Q: What surface does this antibody Fv cover on its target, a 2Fe-2S ferredoxin-type domain-containing protein from Cytophagales?

Target: MFMETRNINFTLVIGQEEFMIQTSRNQYHSLMTLIADRFNLADFGLCSGMGSCGTCDVEMDGESALGCEITVNDSLANTRIVVDKQLISIY

Starting antibody: VH: QVQLVQSGAEVKKPGASVKVSCKASGYTFTRRSISWVRQAPGQGLEWMGWINPKRGRTSYNQKLQGRVTMTTDTSTSTAYMELRSLRSDDTAVYYCARRLGVDIPAFAYWGQGTLVTVSS VL: DIVMTQSPDSLAVSLGERATINCKSSQSFIDEYDGSSRLTWYQQKPGQPPKLLIYWASTRESGVPDRFSGSGSGTDFTLTISSLQAEDVAVYYCQSEYEGIYTFGQGTKLEIK

A: It covers an acidic stretch from target Asp57 to Ala65, a neighbouring segment from Asp74 to Arg80, and residues near the N-terminus. Numbering is sequential along each chain. All structures and binding effects here are computed predictions, not experimental findings.

Q: With the starting antibody as the template, what does heavy-chain Arg57Lys do?

A: This CDR-H2 arginine lies against target Glu59 and forms a salt bridge with it. Predicted affinity falls sharply, and no reliable bound structure emerges. Lysine keeps the charge, so arginine's reach or forked tip probably matters.

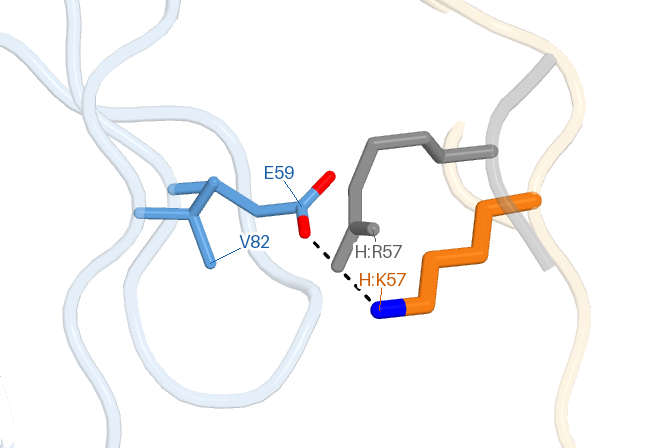
Heavy-chain Arg57Lys near target Glu59 and Val82, with the old side chain gray, the new one orange and target residues blue. These views use one predicted model apiece and draw its polar contacts as dashes; a bond that most other predictions lack is treated as absent in the text.

Q: And heavy-chain Asn52Asp?

A: Asn52, also in CDR-H2, hydrogen-bonds to target Glu59, Ser64 and the Gly62 backbone. Computed binding goes far down, leaving the placement uncertain. The site likely needs the neutral amide, whose donor group aspartate lacks.

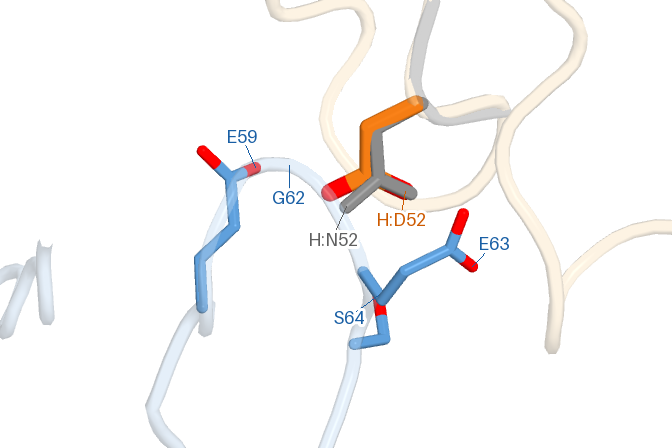
Heavy-chain Asn52Asp overlaid on the template's pose, near target Glu59, Gly62 and Ser64.

Q: What about light-chain Phe29Leu with Gly100Lys?

A: Phe29 in CDR-L1 grazes target Asn78, and Gly100 in CDR-L3 grazes target Asp61. The pair is predicted to weaken binding greatly. There is no dependable structure, and this variant cannot separate the two changes.

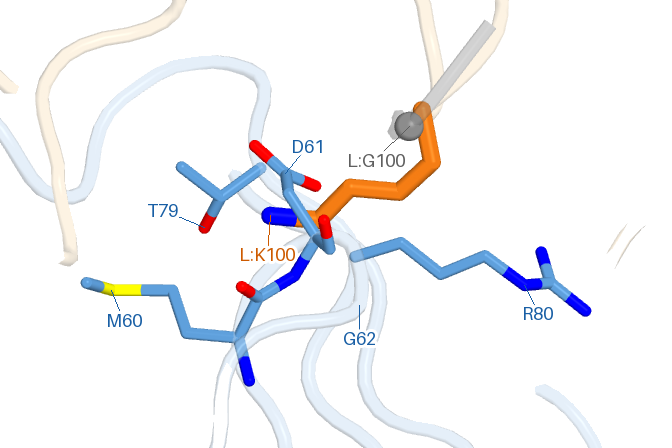
Light-chain Gly100Lys overlaid on the template's pose, near target Asp61 and Arg80.

Q: How does heavy-chain Asn52Lys fare?

A: It replaces the amide bonded to target Glu59, Gly62 and Ser64. Predicted affinity falls steeply. The new contacts are unclear, but a positive charge apparently cannot replace those bonds, even beside acids.

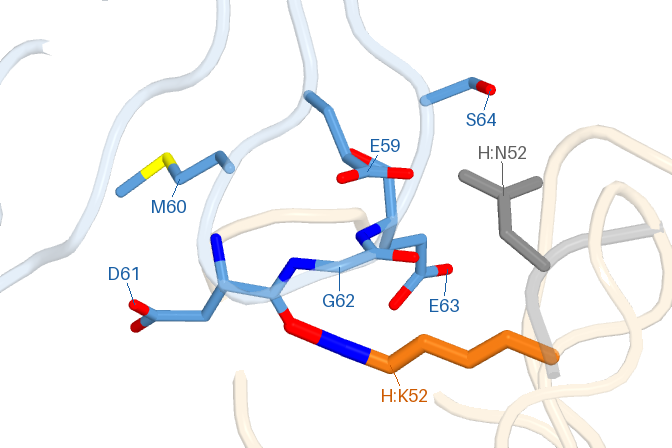
Heavy-chain Asn52Lys beside target Glu59 through Ser64.

Q: And heavy-chain Val102Ile?

A: This CDR-H3 valine brushes target Met60, Glu63, Ser64 and Ala65. Computed binding is about level, so the template stays. Isoleucine brushes the same residues, suggesting that its extra carbon finds nothing to fill.

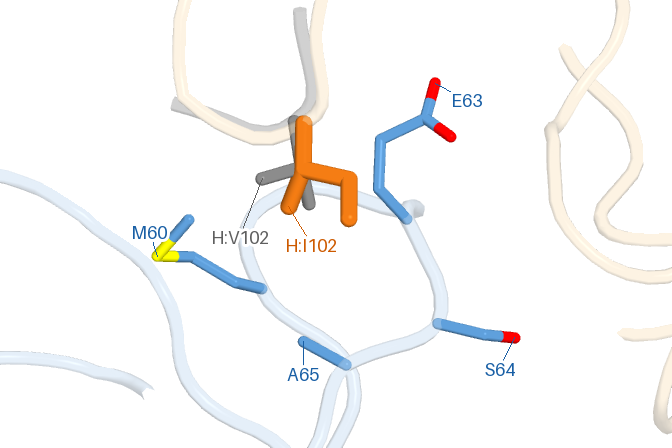
Heavy-chain Val102Ile near target Met60, Glu63, Ser64 and Ala65.

Q: What does light-chain Gly100Tyr do?

A: It adds a ring where glycine just reaches target Asp61. Computed binding goes down heavily, with no trustworthy complex. The loop may need glycine's small size or backbone freedom.

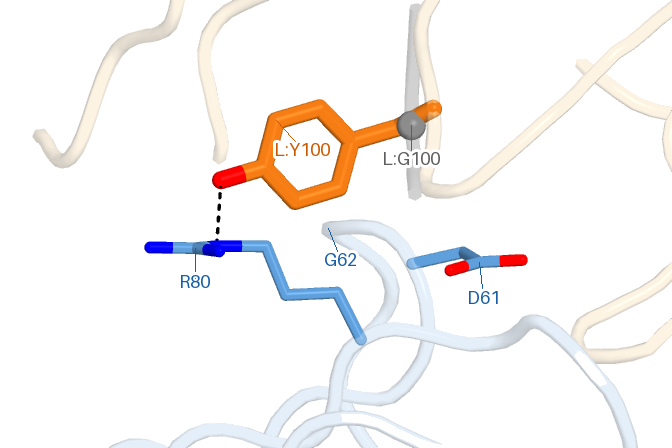
Light-chain Gly100Tyr near target Asp61, Gly62 and Arg80.

Q: And heavy-chain Arg99His?

A: This CDR-H3 arginine hydrogen-bonds to the target's Asp61 backbone and rests against Glu63. Predicted affinity falls a long way, and the binding arrangement is unresolved. Histidine, shorter and mostly neutral, probably suits this acidic patch poorly.

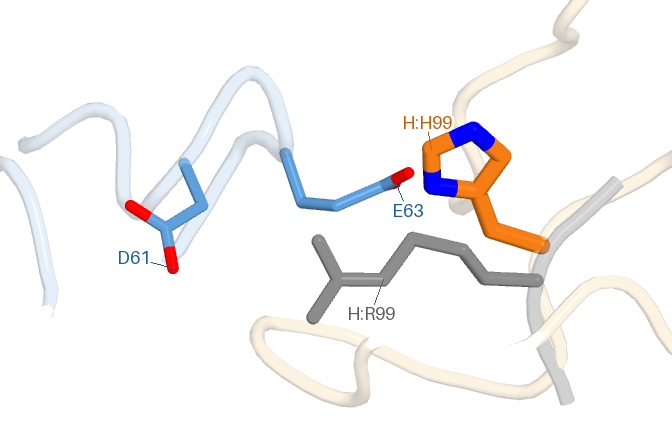
Heavy-chain Arg99His overlaid on the template's pose, near target Asp61 and Glu63.

Q: What about light-chain Gly100Lys alone?

A: Replacing just this glycine, at the edge of target Asp61, is predicted to weaken binding severely. Again no reliable complex emerges. Lysine is enough to account for the earlier pair's loss, perhaps through crowding, while the effect of light-chain Phe29Leu remains unknown.

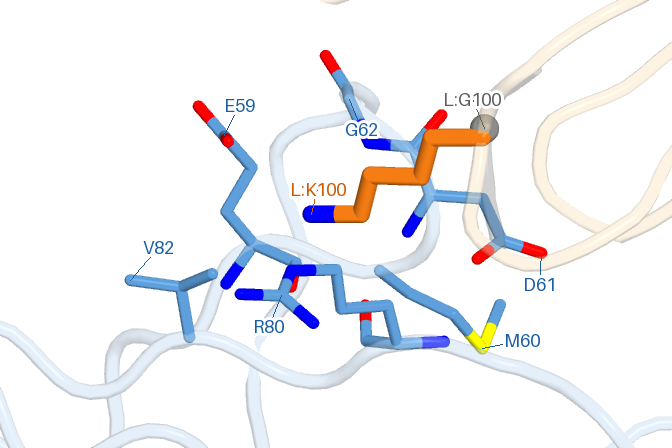
Light-chain Gly100Lys overlaid on the template's pose, near target Glu59, Asp61 and Arg80.

Q: How does light-chain Glu99Gln fare?

A: This CDR-L3 glutamate hydrogen-bonds to target Thr11 and forms a salt bridge with Arg80. Predicted affinity rises, and the variant becomes the template. Glutamine gives up the bridge but keeps the Thr11 bond, lies against target Thr79 and Arg80, and bonds to the Asn78 and Thr79 backbones. Its ability to donate hydrogen bonds plausibly outweighs the lost charge pair.

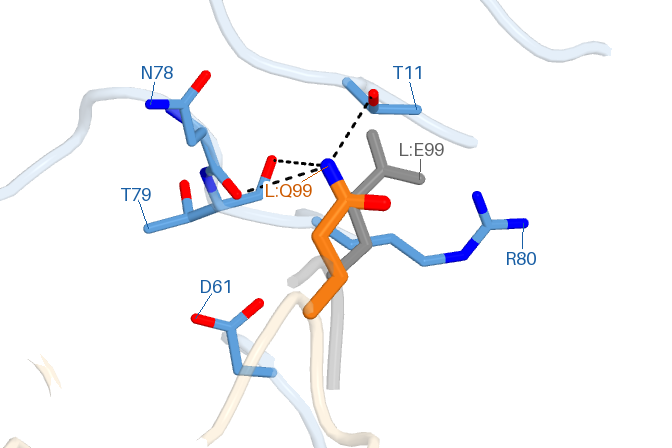
Light-chain Glu99Gln near target Thr11, Asn78, Thr79 and Arg80.

Q: And heavy-chain Arg32Glu with light-chain Gly100Pro?

A: The CDR-H1 arginine skims target Glu63, and the glycine skims target Asp61. Computed binding goes far down from the new template, with no credible placement. Charge repulsion or a stiffened loop could be responsible, but neither change is isolated.

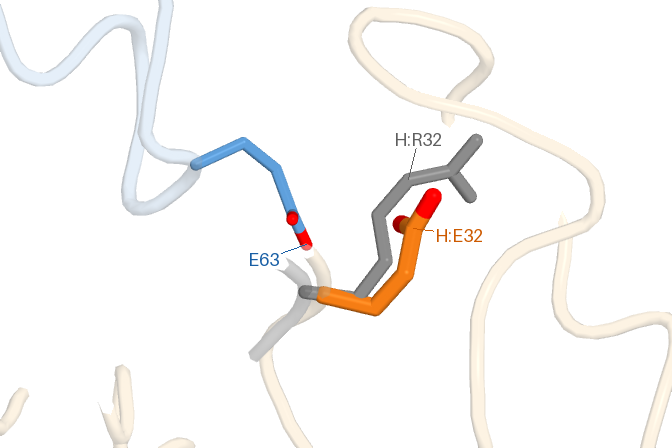
Heavy-chain Arg32Glu overlaid on the template's pose, near target Glu63.

Q: What does heavy-chain Lys54Ile do?

A: This CDR-H2 lysine forms a salt bridge with target Asp57. The change is predicted to weaken binding. Isoleucine only grazes target Ser64, so the lost bridge is the likely cost.

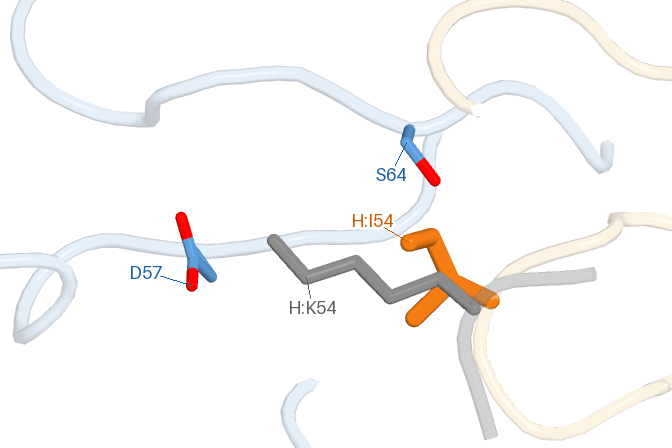
Heavy-chain Lys54Ile near target Asp57 and Ser64.

Q: What about heavy-chain Arg32Tyr with light-chain Glu97Gln?

A: The arginine skims target Glu63, while the CDR-L3 glutamate sits near target Asp61, another negative charge. Computed binding goes up, and both changes enter the template. Tyrosine still only skims Glu63, but glutamine hydrogen-bonds to Asp61. Relieved repulsion is a plausible reason, though neither change can be credited alone.

Other contacts shift too. Heavy-chain Arg57 gains a salt bridge to target Asp84, for example, while light-chain Arg38 loses its bridge to target Asp61.

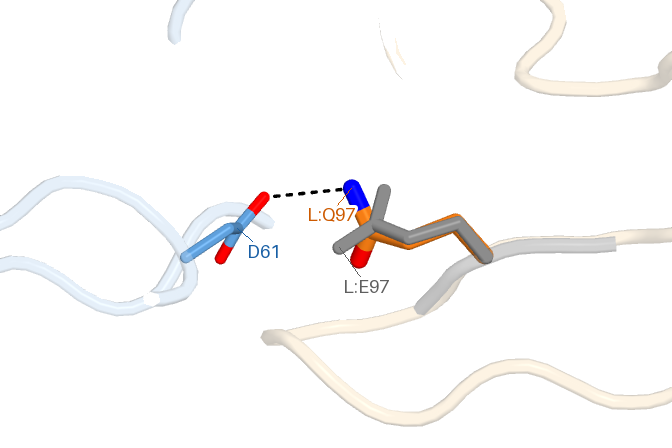
Light-chain Glu97Gln beside target Asp61.

Q: And light-chain Asp31Asn?

A: This CDR-L1 aspartate lightly contacts target Asp74, Ala77 and Asn78. Predicted affinity holds about steady, and the template keeps aspartate. Asparagine bonds to the Asp74 backbone and rests on Ala77, but these added contacts bring no clear gain.

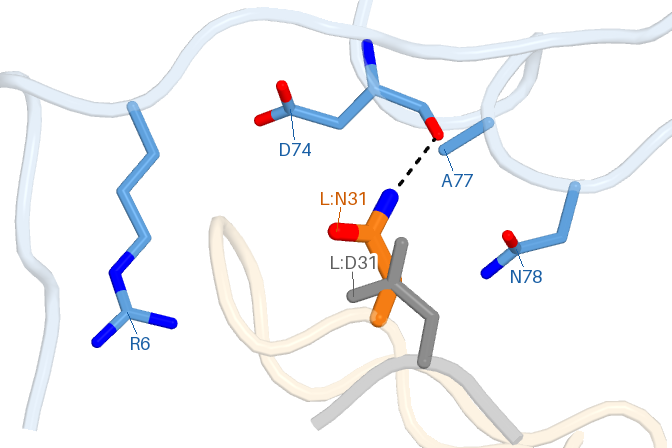
Light-chain Asp31Asn near target Asp74, Ala77 and Asn78.

Q: How does heavy-chain Asn52His with Lys54Ala fare?

A: In this template the asparagine bonds to target Gly62 and Ser64, and the lysine pairs with target Asp57. Predicted affinity falls sharply, leaving no reliable structure. Losing either set of contacts could contribute.

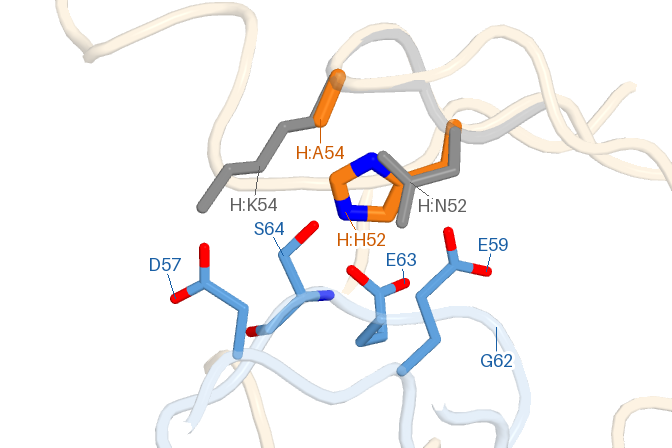
Heavy-chain Asn52His and Lys54Ala overlaid on the template's pose, near target Asp57, Gly62 and Ser64.

Q: And heavy-chain Asn52Arg?

A: It replaces the same partner of target Gly62 and Ser64. Computed binding goes down drastically, and the new contacts cannot be assigned. As with the other replacements here, the likely need is for a compact, neutral amide.

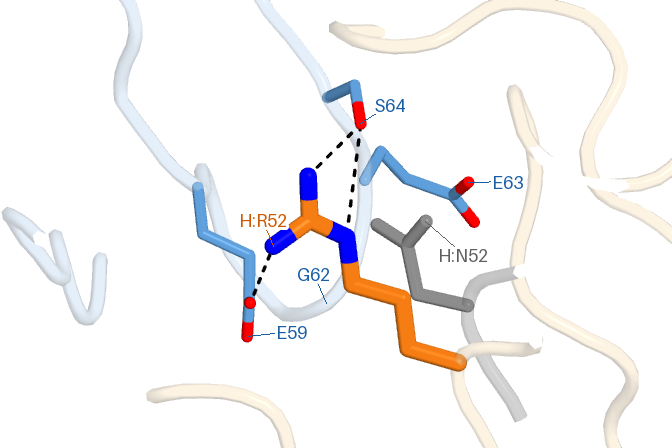
Heavy-chain Asn52Arg near target Glu59, Gly62 and Ser64.

Q: Which design comes out best overall?

A: The one carrying heavy-chain Arg32Tyr with light-chain Glu97Gln and Glu99Gln. Its predicted binding is far stronger than the starting antibody's, though its interface is modelled with only moderate confidence.

Final antibody: VH: QVQLVQSGAEVKKPGASVKVSCKASGYTFTRYSISWVRQAPGQGLEWMGWINPKRGRTSYNQKLQGRVTMTTDTSTSTAYMELRSLRSDDTAVYYCARRLGVDIPAFAYWGQGTLVTVSS VL: DIVMTQSPDSLAVSLGERATINCKSSQSFIDEYDGSSRLTWYQQKPGQPPKLLIYWASTRESGVPDRFSGSGSGTDFTLTISSLQAEDVAVYYCQSQYQGIYTFGQGTKLEIK

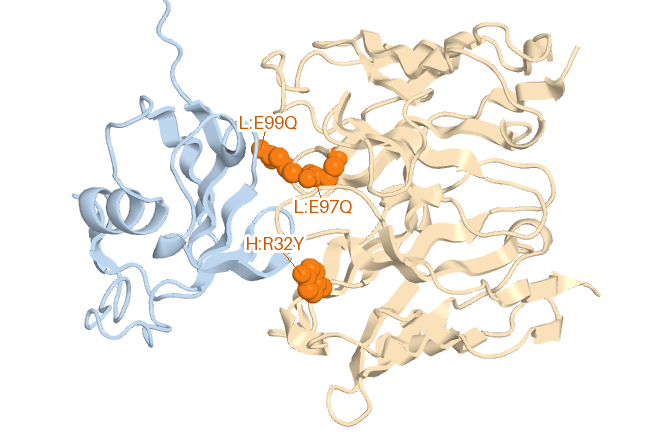
The whole final complex, with the target pale blue, the antibody pale orange and side chains that differ from the start as orange spheres.

Q: What does this target want from a binder?

A: The predictions favor positive heavy-chain residues facing the target's acids: Lys54 for target Asp57, Arg57 for target Glu59 and Asp84, and Arg99 for target Glu63. They also favor neutral amides, with heavy-chain Asn52 at target Gly62 and Ser64, and light-chain Gln99 at target Thr11. Light-chain Gln97 at target Asp61 fits that pattern, though it appears only together with heavy-chain Tyr32.

They disfavor replacing heavy-chain Asn52 or light-chain Gly100, shortening heavy-chain Arg57 or Arg99, and removing the charge of heavy-chain Lys54. Even on this acidic surface, positive charge seems useful only where the side chain fits.